Researcher: The target is a GIY-YIG domain-containing protein from Bacteria candidate phyla, possibly just one domain of it, and the binder is an 89-residue minibinder.

Target: MYYVYILFSKKDGNLYIGYTNDLKRRLREHKSGQSIATRNRLPLLLIHYESYLKWSDAKRREKFLKGGKGRAEFKIQLQDILRELGYKHL

Starting binder: LNTEYELLPGEEPNELFLRISADVEEDGKTVHVRDTMPAYIDEDGNLVIDLGDYDPQESPEDSELVIPKDADEEGMREAIERMLRKLLQ

Modelled complex:
Amino acid sequence: MYYVYILFSKKDGNLYIGYTNDLKRRLREHKSGQSIATRNRLPLLLIHYESYLKWSDAKRREKFLKGGKGRAEFKIQLQDILRELGYKHL
Amino acid sequence: LNTEYELLPGEEPNELFLRISADVEEDGKTVHVRDTMPAYIDEDGNLVIDLGDYDPQESPEDSELVIPKDADEEGMREAIERMLRKLLQ
Repeated sequence: MYYVYILFSKKDGNLYIGYTNDLKRRLREHKSGQSIATRNRLPLLLIHYESYLKWSDAKRREKFLKGGKGRAEFKIQLQDILRELGYKHL
Repeated sequence: LNTEYELLPGEEPNELFLRISADVEEDGKTVHVRDTMPAYIDEDGNLVIDLGDYDPQESPEDSELVIPKDADEEGMREAIERMLRKLLQ
């Protein structure tokens, strides 16, 4: 299984979109400050993840979510949690 | 400052991971971090490192480091080290 996930930073009010083949390990790395890209953005909250049987489908999805249409999609899909958390770009 | 990295194979033929060990200074203390960044070989043969960050006002290409397939070992090292300094500052 291959995973695409979205974290919310309570520190800066922004998102992190990532890919992994091991979601539990990767979330542990983020939460413990081991991820270089996110260690200065703690605390982080997992707000969404998706799982795919094919690696290429997961990578395509990650690229889509990082683009303009993907941003529009997840703002609708995740609107309640993003409003609750105060996401800056609603 | 003290950084080491290694490219590791994933489960798929073009899937890789960049394993990074770095020492980071925080409040006068040295903290050891160990990161596993996703990477892959693209259809043109380039090494792509997934930075995973997202800013709505930035282009999606700011979330990846692309190392050309014809880069020598020194060019690849310089690109990766430049990326790490930017992320660690």

What is the site like?

Modeller: It spans strands, helices and loops, mixing aromatic target residues (Y2, Y19, W55) with basic ones (R26, R39, K59, K66, R71) and the hydrophobic I36. All structures and binding outcomes here are computed, and none is measured.

Researcher: Each round makes replacements in the current lead, the best binder so far. What does F17→L/D35→A/E64→D/L87→W do to the starting design?

Modeller: Predicted binding is much weaker, with no reliable placement of the binder. In the starting design, D35 on strand 3 forms a salt bridge with target R26 and hydrogen-bonds to the backbone of target I36. Alanine's side chain can do neither, although the other replacements may share the blame.

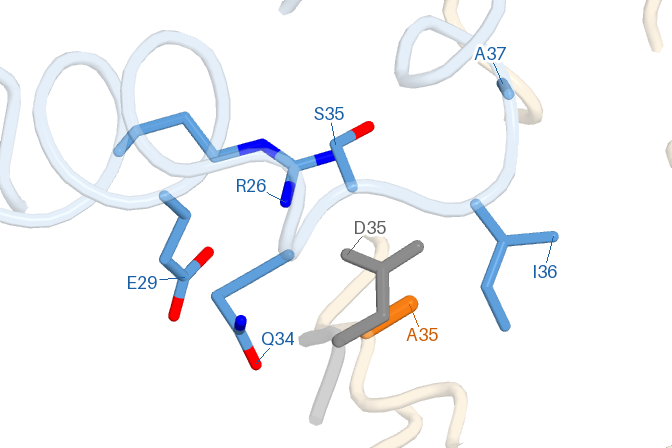
D35→A overlaid on the earlier pose near target R26 and I36, with the old side chain gray, the new one orange and target residues blue. The close-ups each come from a single predicted structure, whose polar contacts are dashed; the discussion ignores those that don't recur across predictions.

Researcher: And V24→Q/D35→S/S63→E?

Modeller: A large predicted loss, again without a trustworthy pose. Serine is polar but lacks the charge that pairs binder D35 with target R26. That suggests the carboxylate matters, though neither round isolates it.

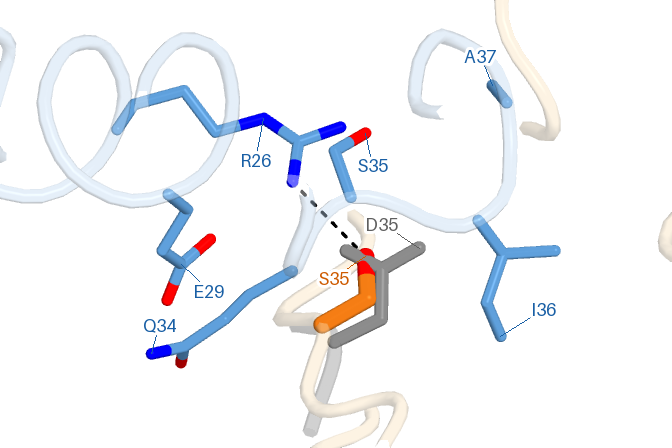
D35→S near target R26, E29 and I36.

Researcher: What about D53→Y/D55→E, in the loop after strand 4?

Modeller: The modelled interaction gets stronger, and this becomes the current lead. Binder position 53 gives up a salt bridge with target R41. As tyrosine, it pairs backbones with target I17, lies against target K66 and R71, and hydrogen-bonds to the latter. Binder D55 had no stable partner, whereas the longer E55 hydrogen-bonds to target Y87 and the target's L15 backbone. Either replacement could be responsible.

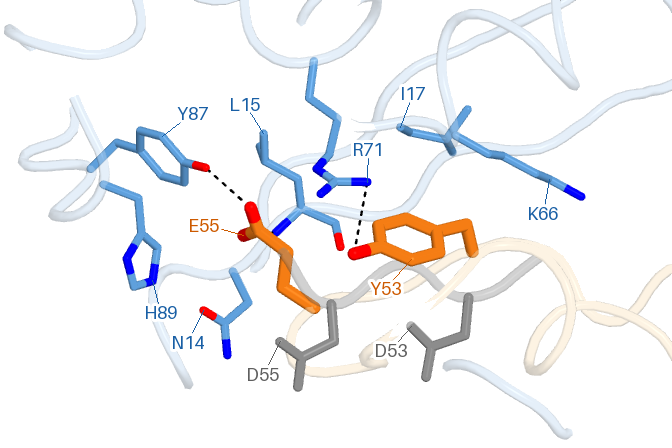
D53→Y/D55→E with target L15, I17, K66, R71 and Y87.

Researcher: How does E15→F/F17→N/L51→P fare?

Modeller: It outperforms the current lead in silico, so all three carry forward. On strand 2, binder F15 trades glutamate's hydrogen bond to target Y19 for contact across target Y2, Y19, N21 and W55, a largely aromatic patch that plausibly suits a ring. Binder N17 hydrogen-bonds to target N21, which phenylalanine only rested against. In the binder's loop, P51 preserves the backbone bond to target Y16.

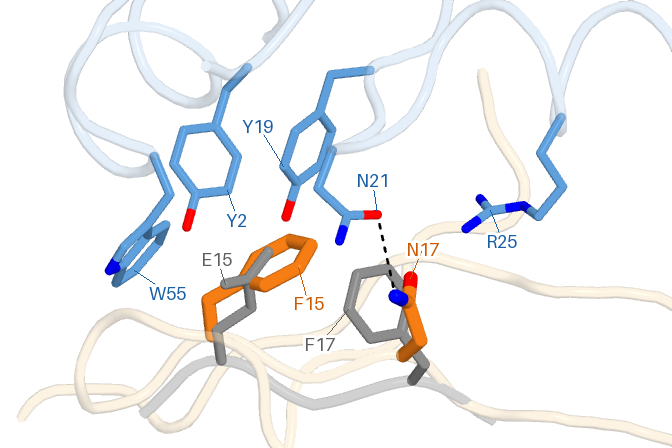
E15→F/F17→N with target Y2, Y19, N21 and W55.

Researcher: What comes of V24→Y/V33→A/Y40→F, on strands 2 and 3?

Modeller: Predicted binding is weaker. Binder Y24 adds a hydrogen bond to target R39, A33 still meets target I36, and F40 stays against target W55 and K59. However, binder R34 loses its backbone bond to target Q34, and the neighbouring aspartate's contacts rearrange. Strand 3 may shift, but the cause is unclear.

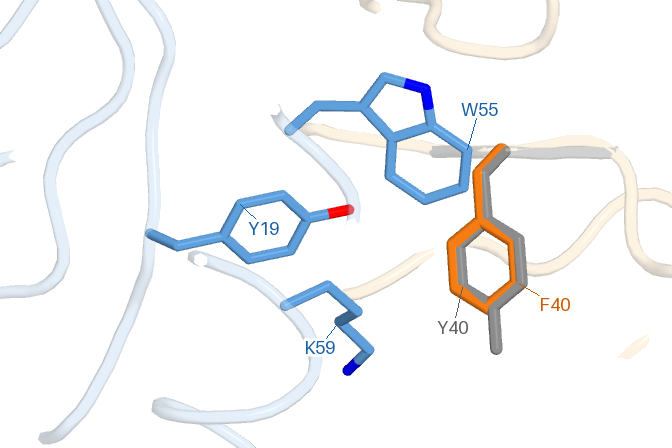
Y40→F beside target Y19, W55 and K59.

Researcher: And E12→D/M37→F/Y54→S/E58→Y?

Modeller: That underperforms in silico. The binder's loop residue E12 hydrogen-bonds to target Y2 and the target's W55 backbone, and forms a salt bridge with target K54. Aspartate keeps only a contact with that tryptophan, perhaps because it is too short. Binder S54 swaps ring contacts for a hydrogen bond to target R41, while the new aromatics make little or no contact.

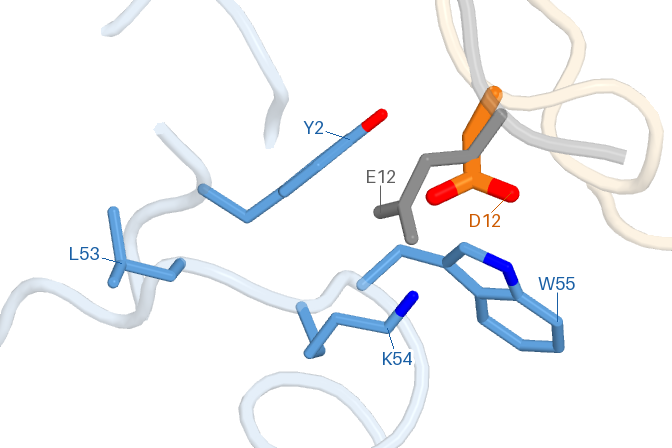
E12→D near target Y2, K54 and W55.

Researcher: What happens with R34→T/E55→Y?

Modeller: The modelled interaction gets weaker. Binder T34 loses the backbone bond to target Q34. Binder Y55 keeps its backbone pairing with target L15 but drops the hydrogen bond to target Y87. It bonds instead to target R71, while binder Y53 stops doing so, suggesting that the tyrosines compete.

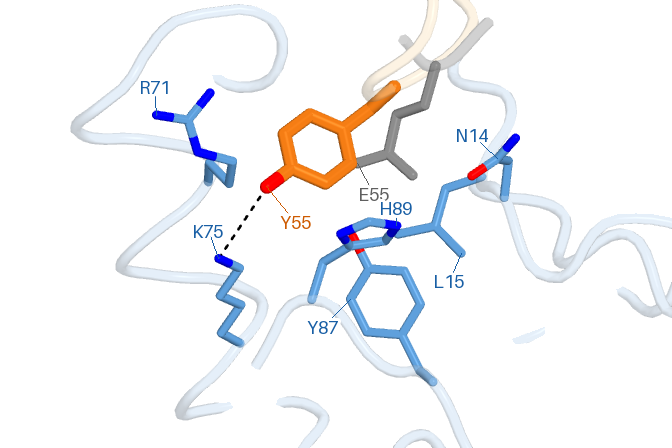
E55→Y among target L15, R71, Y87 and H89.

Researcher: How about T36→Y/Y40→F/E55→D/E61→D?

Modeller: Predicted binding is far weaker. Binder D55 loses glutamate's hold on target N14, L15 and Y87 despite having the same charge, so reach probably matters. On strand 3, binder Y36 also loses threonine's hydrogen bond to target E29. A new salt bridge from binder D61 to target K63 apparently cannot compensate.

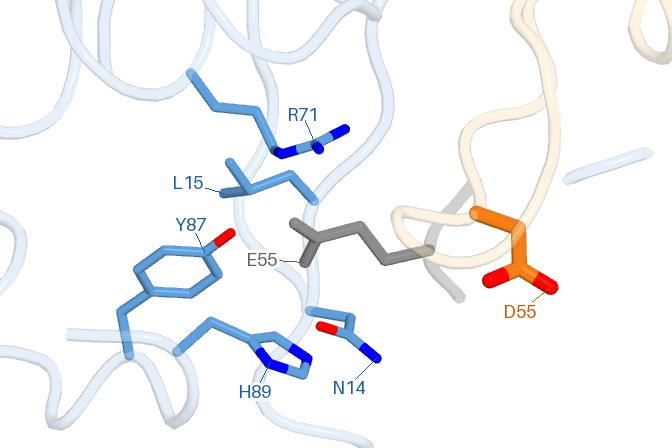
E55→D with target N14, L15 and Y87.

Researcher: What does L1→M/P13→E/A22→L/Y40→F give?

Modeller: A predicted gain, and all four enter the current lead. On strand 2, binder L22 reaches target I36, which alanine did not, although binder V33 lets go of it. Binder E13 keeps the backbone bond to target W55, F40 keeps tyrosine's contacts, and M1 has no stable partner. The new hydrophobic contact is a plausible cause, but it is not isolated.

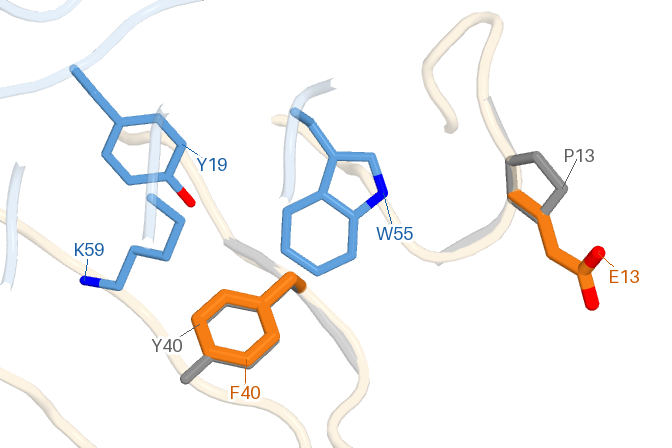
Y40→F/P13→E with target Y19, W55 and K59.

Researcher: And F15→E/V33→K/F40→Y/Y53→D?

Modeller: It underperforms badly in silico. Binder E15 hydrogen-bonds to target Y2 but no longer covers target Y19 and N21, and nearby binder residues 12, 13 and 17 lose hydrogen bonds. Binder D53 forms a salt bridge with target R71 in place of ring contact, and binder K33 bonds to the backbone of target G33. These polar contacts seem a poor exchange for aromatic packing.

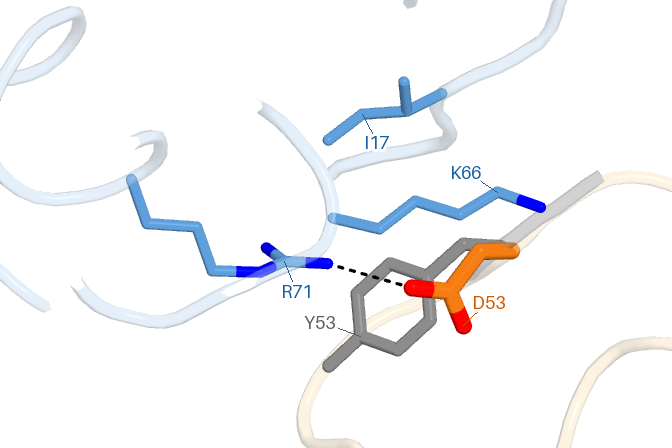
Y53→D beside target I17, K66 and R71.

Researcher: What about L8→I/D27→N?

Modeller: Predicted binding is essentially unchanged, so the current lead stays. Binder position 8 lies on strand 1 and position 27 in a loop, and neither engages the target consistently before or after.

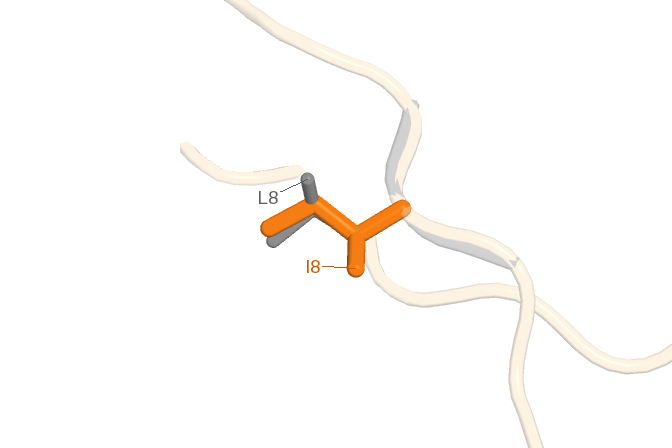
L8→I, with no target residue near enough to draw.

Researcher: How does N17→H/R34→W/D50→P turn out?

Modeller: The predicted loss is large, and no dependable pose emerges. In the current lead, D50 on strand 4 forms salt bridges with target K59 and K66. Proline removes that charge and may distort the strand. The other replacements could disturb hydrogen bonds to target N21 and Q34, so the cause remains open.

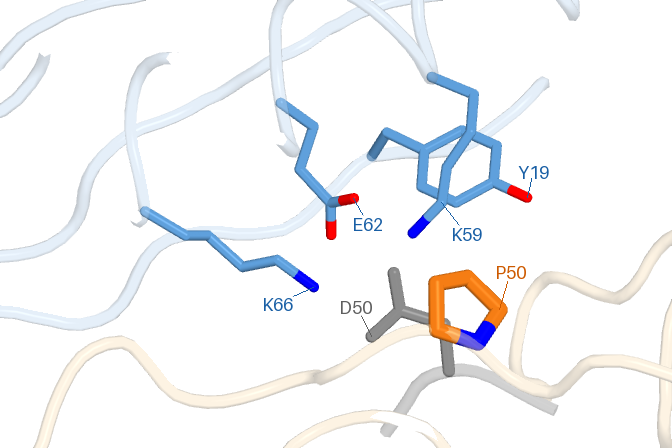
D50→P overlaid on the earlier pose, near target Y19, K59, E62 and K66.

Researcher: And the loop replacements E12→L/P60→W/E64→D?

Modeller: The modelled interaction gets much weaker. All three positions disengage. Leucine cannot reproduce binder E12's polar bonds to target Y2, K54 and W55. Binder W60 loses proline's contact with target K66, and binder D64 loses the salt bridges to target K59 and K66, possibly another case of insufficient reach.

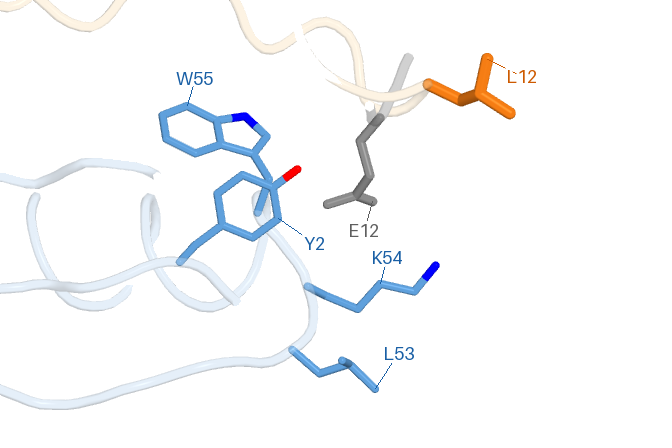
E12→L near target Y2, K54 and W55.

Researcher: What follows from V24→P/R34→L/T36→N/P38→W?

Modeller: Much weaker predicted binding, with the binder's position uncertain. In the current lead, R34 and T36 hydrogen-bond strand 3 to the target's Q34, R26 and E29, while binder P38 rests against target Y19. Tryptophan might crowd that spot, and proline might disrupt strand 2, but both ideas are conjecture.

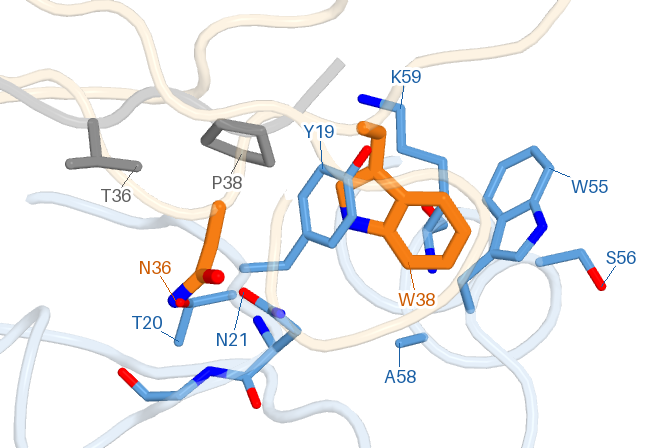
P38→W/T36→N overlaid on the earlier pose, near target Y19, N21 and W55.

Researcher: How about H32→R/Y54→P/E78→A?

Modeller: It performs about the same in silico and is not carried forward. Binder Y54 lies against target R41, whereas proline only grazes it, suggesting that this ring is dispensable. Binder position 32 merely brushes target Q34 either way, and position 78, in the binder's helix, has no lasting contact.

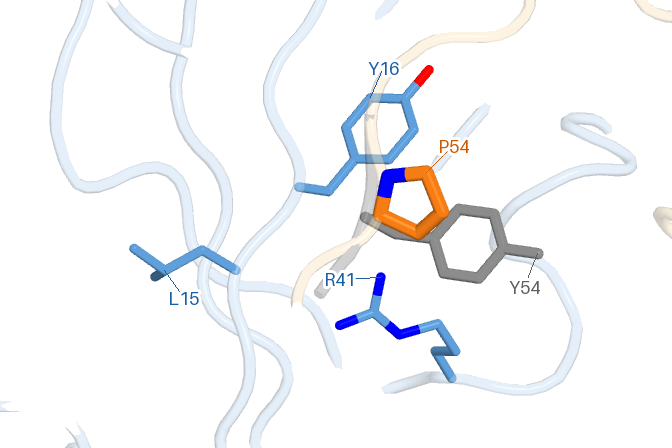
Y54→P with target L15, Y16 and R41.

Researcher: What does R19→H/F40→L/P51→L do?

Modeller: It brings a large predicted loss. On strand 2, binder H19 loses arginine's salt bridge to target E29, plausibly because histidine is shorter and mostly neutral. Binder L40 still meets target W55 and K59, though perhaps less snugly than a ring, and binder L51 keeps its backbone bond. Elsewhere, binder E64 loses its salt bridge to target K66.

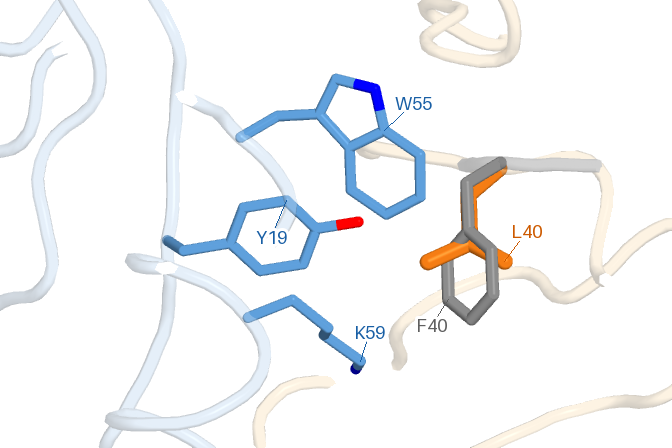
F40→L beside target Y19, W55 and K59.

Researcher: And E26→R/S63→N/L88→V?

Modeller: Predicted binding is weaker. On strand 2, binder E26 pairs with target R39, so arginine turns an attraction into a likely repulsion. Binder N63 loses serine's hydrogen bond to target K66, and in the binder's helix the shorter V88 scarcely reaches target I36.

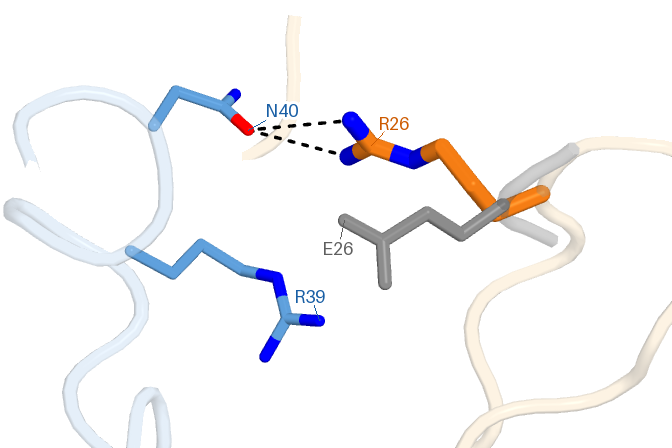
E26→R near target R39 and N40.

Researcher: What about V33→L/P51→L/Y53→D/P60→S?

Modeller: The modelled interaction gets weaker. Binder D53 and E55 both form salt bridges with target R71, but the tyrosine ring is gone and the glutamate loosens its hold on target L15. Binder S60 and S63 disengage from target K66, while binder L33 moves from target Q34 to R39. The new charge pairing may draw the loop out of position.

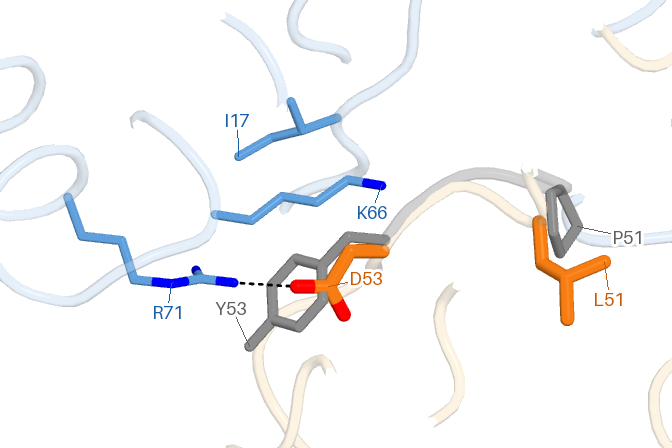
Y53→D/P51→L with target I17, K66 and R71.

Researcher: How does F15→I/P51→V/Y53→E fare?

Modeller: It underperforms in silico. Binder I15 touches only target W55 of the patch phenylalanine covered, and binder E12 loses its salt bridge to target K54. Binder V51 keeps its backbone bond, and E53 pairs with target R71. An acid again seems no substitute for the ring, though the effects cannot be separated.

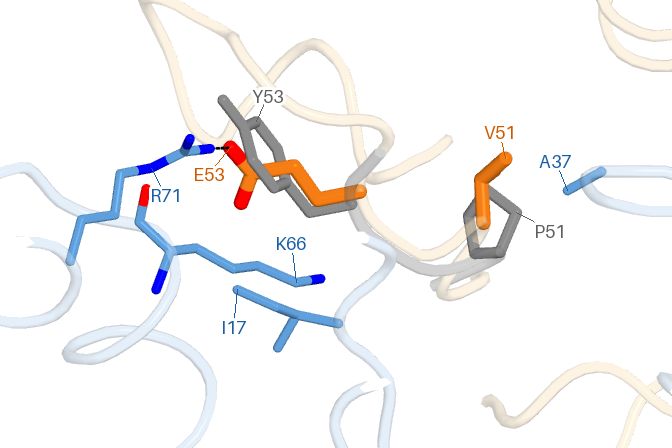
Y53→E/P51→V with target I17, A37, K66 and R71.

Researcher: Which design is best overall?

Modeller: The one carrying L1→M/P13→E/E15→F/F17→N/A22→L/Y40→F/L51→P/D53→Y/D55→E. Its predicted binding is far stronger than the starting design's, and its interface is modelled with confidence.

Final binder: MNTEYELLPGEEENFLNLRISLDVEEDGKTVHVRDTMPAFIDEDGNLVIDPGYYEPQESPEDSELVIPKDADEEGMREAIERMLRKLLQ

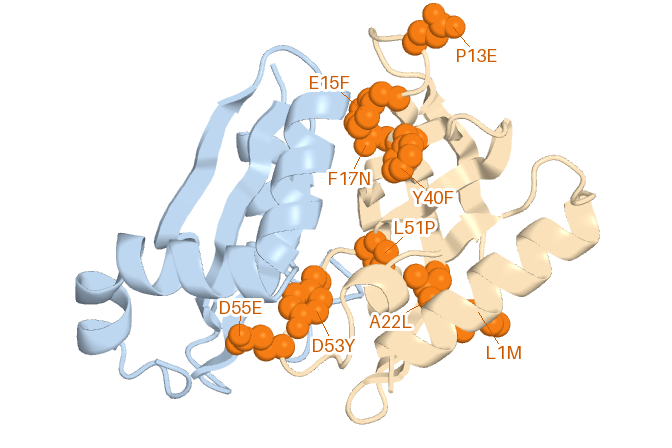
The whole final complex, with the target pale blue, the binder pale orange and side chains that differ from the start as orange spheres.

Researcher: So what does this target want from a binder?

Modeller: Because replacements come in groups, each preference is an inference. The predictions favor aromatic rings at binder position 15, against target Y2, Y19 and W55; at 40, against target W55 and K59; and at 53, against target K66 and R71. Binder leucines 22, 84, 87 and 88 gather around target I36.

They also favor polar groups with suitable charge and reach: glutamate at binder positions 12 and 55 for hydrogen bonding, E26 facing target R39, D35 facing target R26, R19 facing target E29, and D50 and E64 facing target K59 and K66. Backbone bonds from binder positions 51, 53 and 55 hold that loop along the target's strand at L15 to I17.

The predictions disfavor shortening the glutamates at binder positions 12, 55 and 64, removing or reversing paired charges, and trading the rings at 15 and 53 for acids, even when a salt bridge appears. New prolines in the binder's strands also look risky, whereas its loop positions 51 and 54 seem to tolerate them.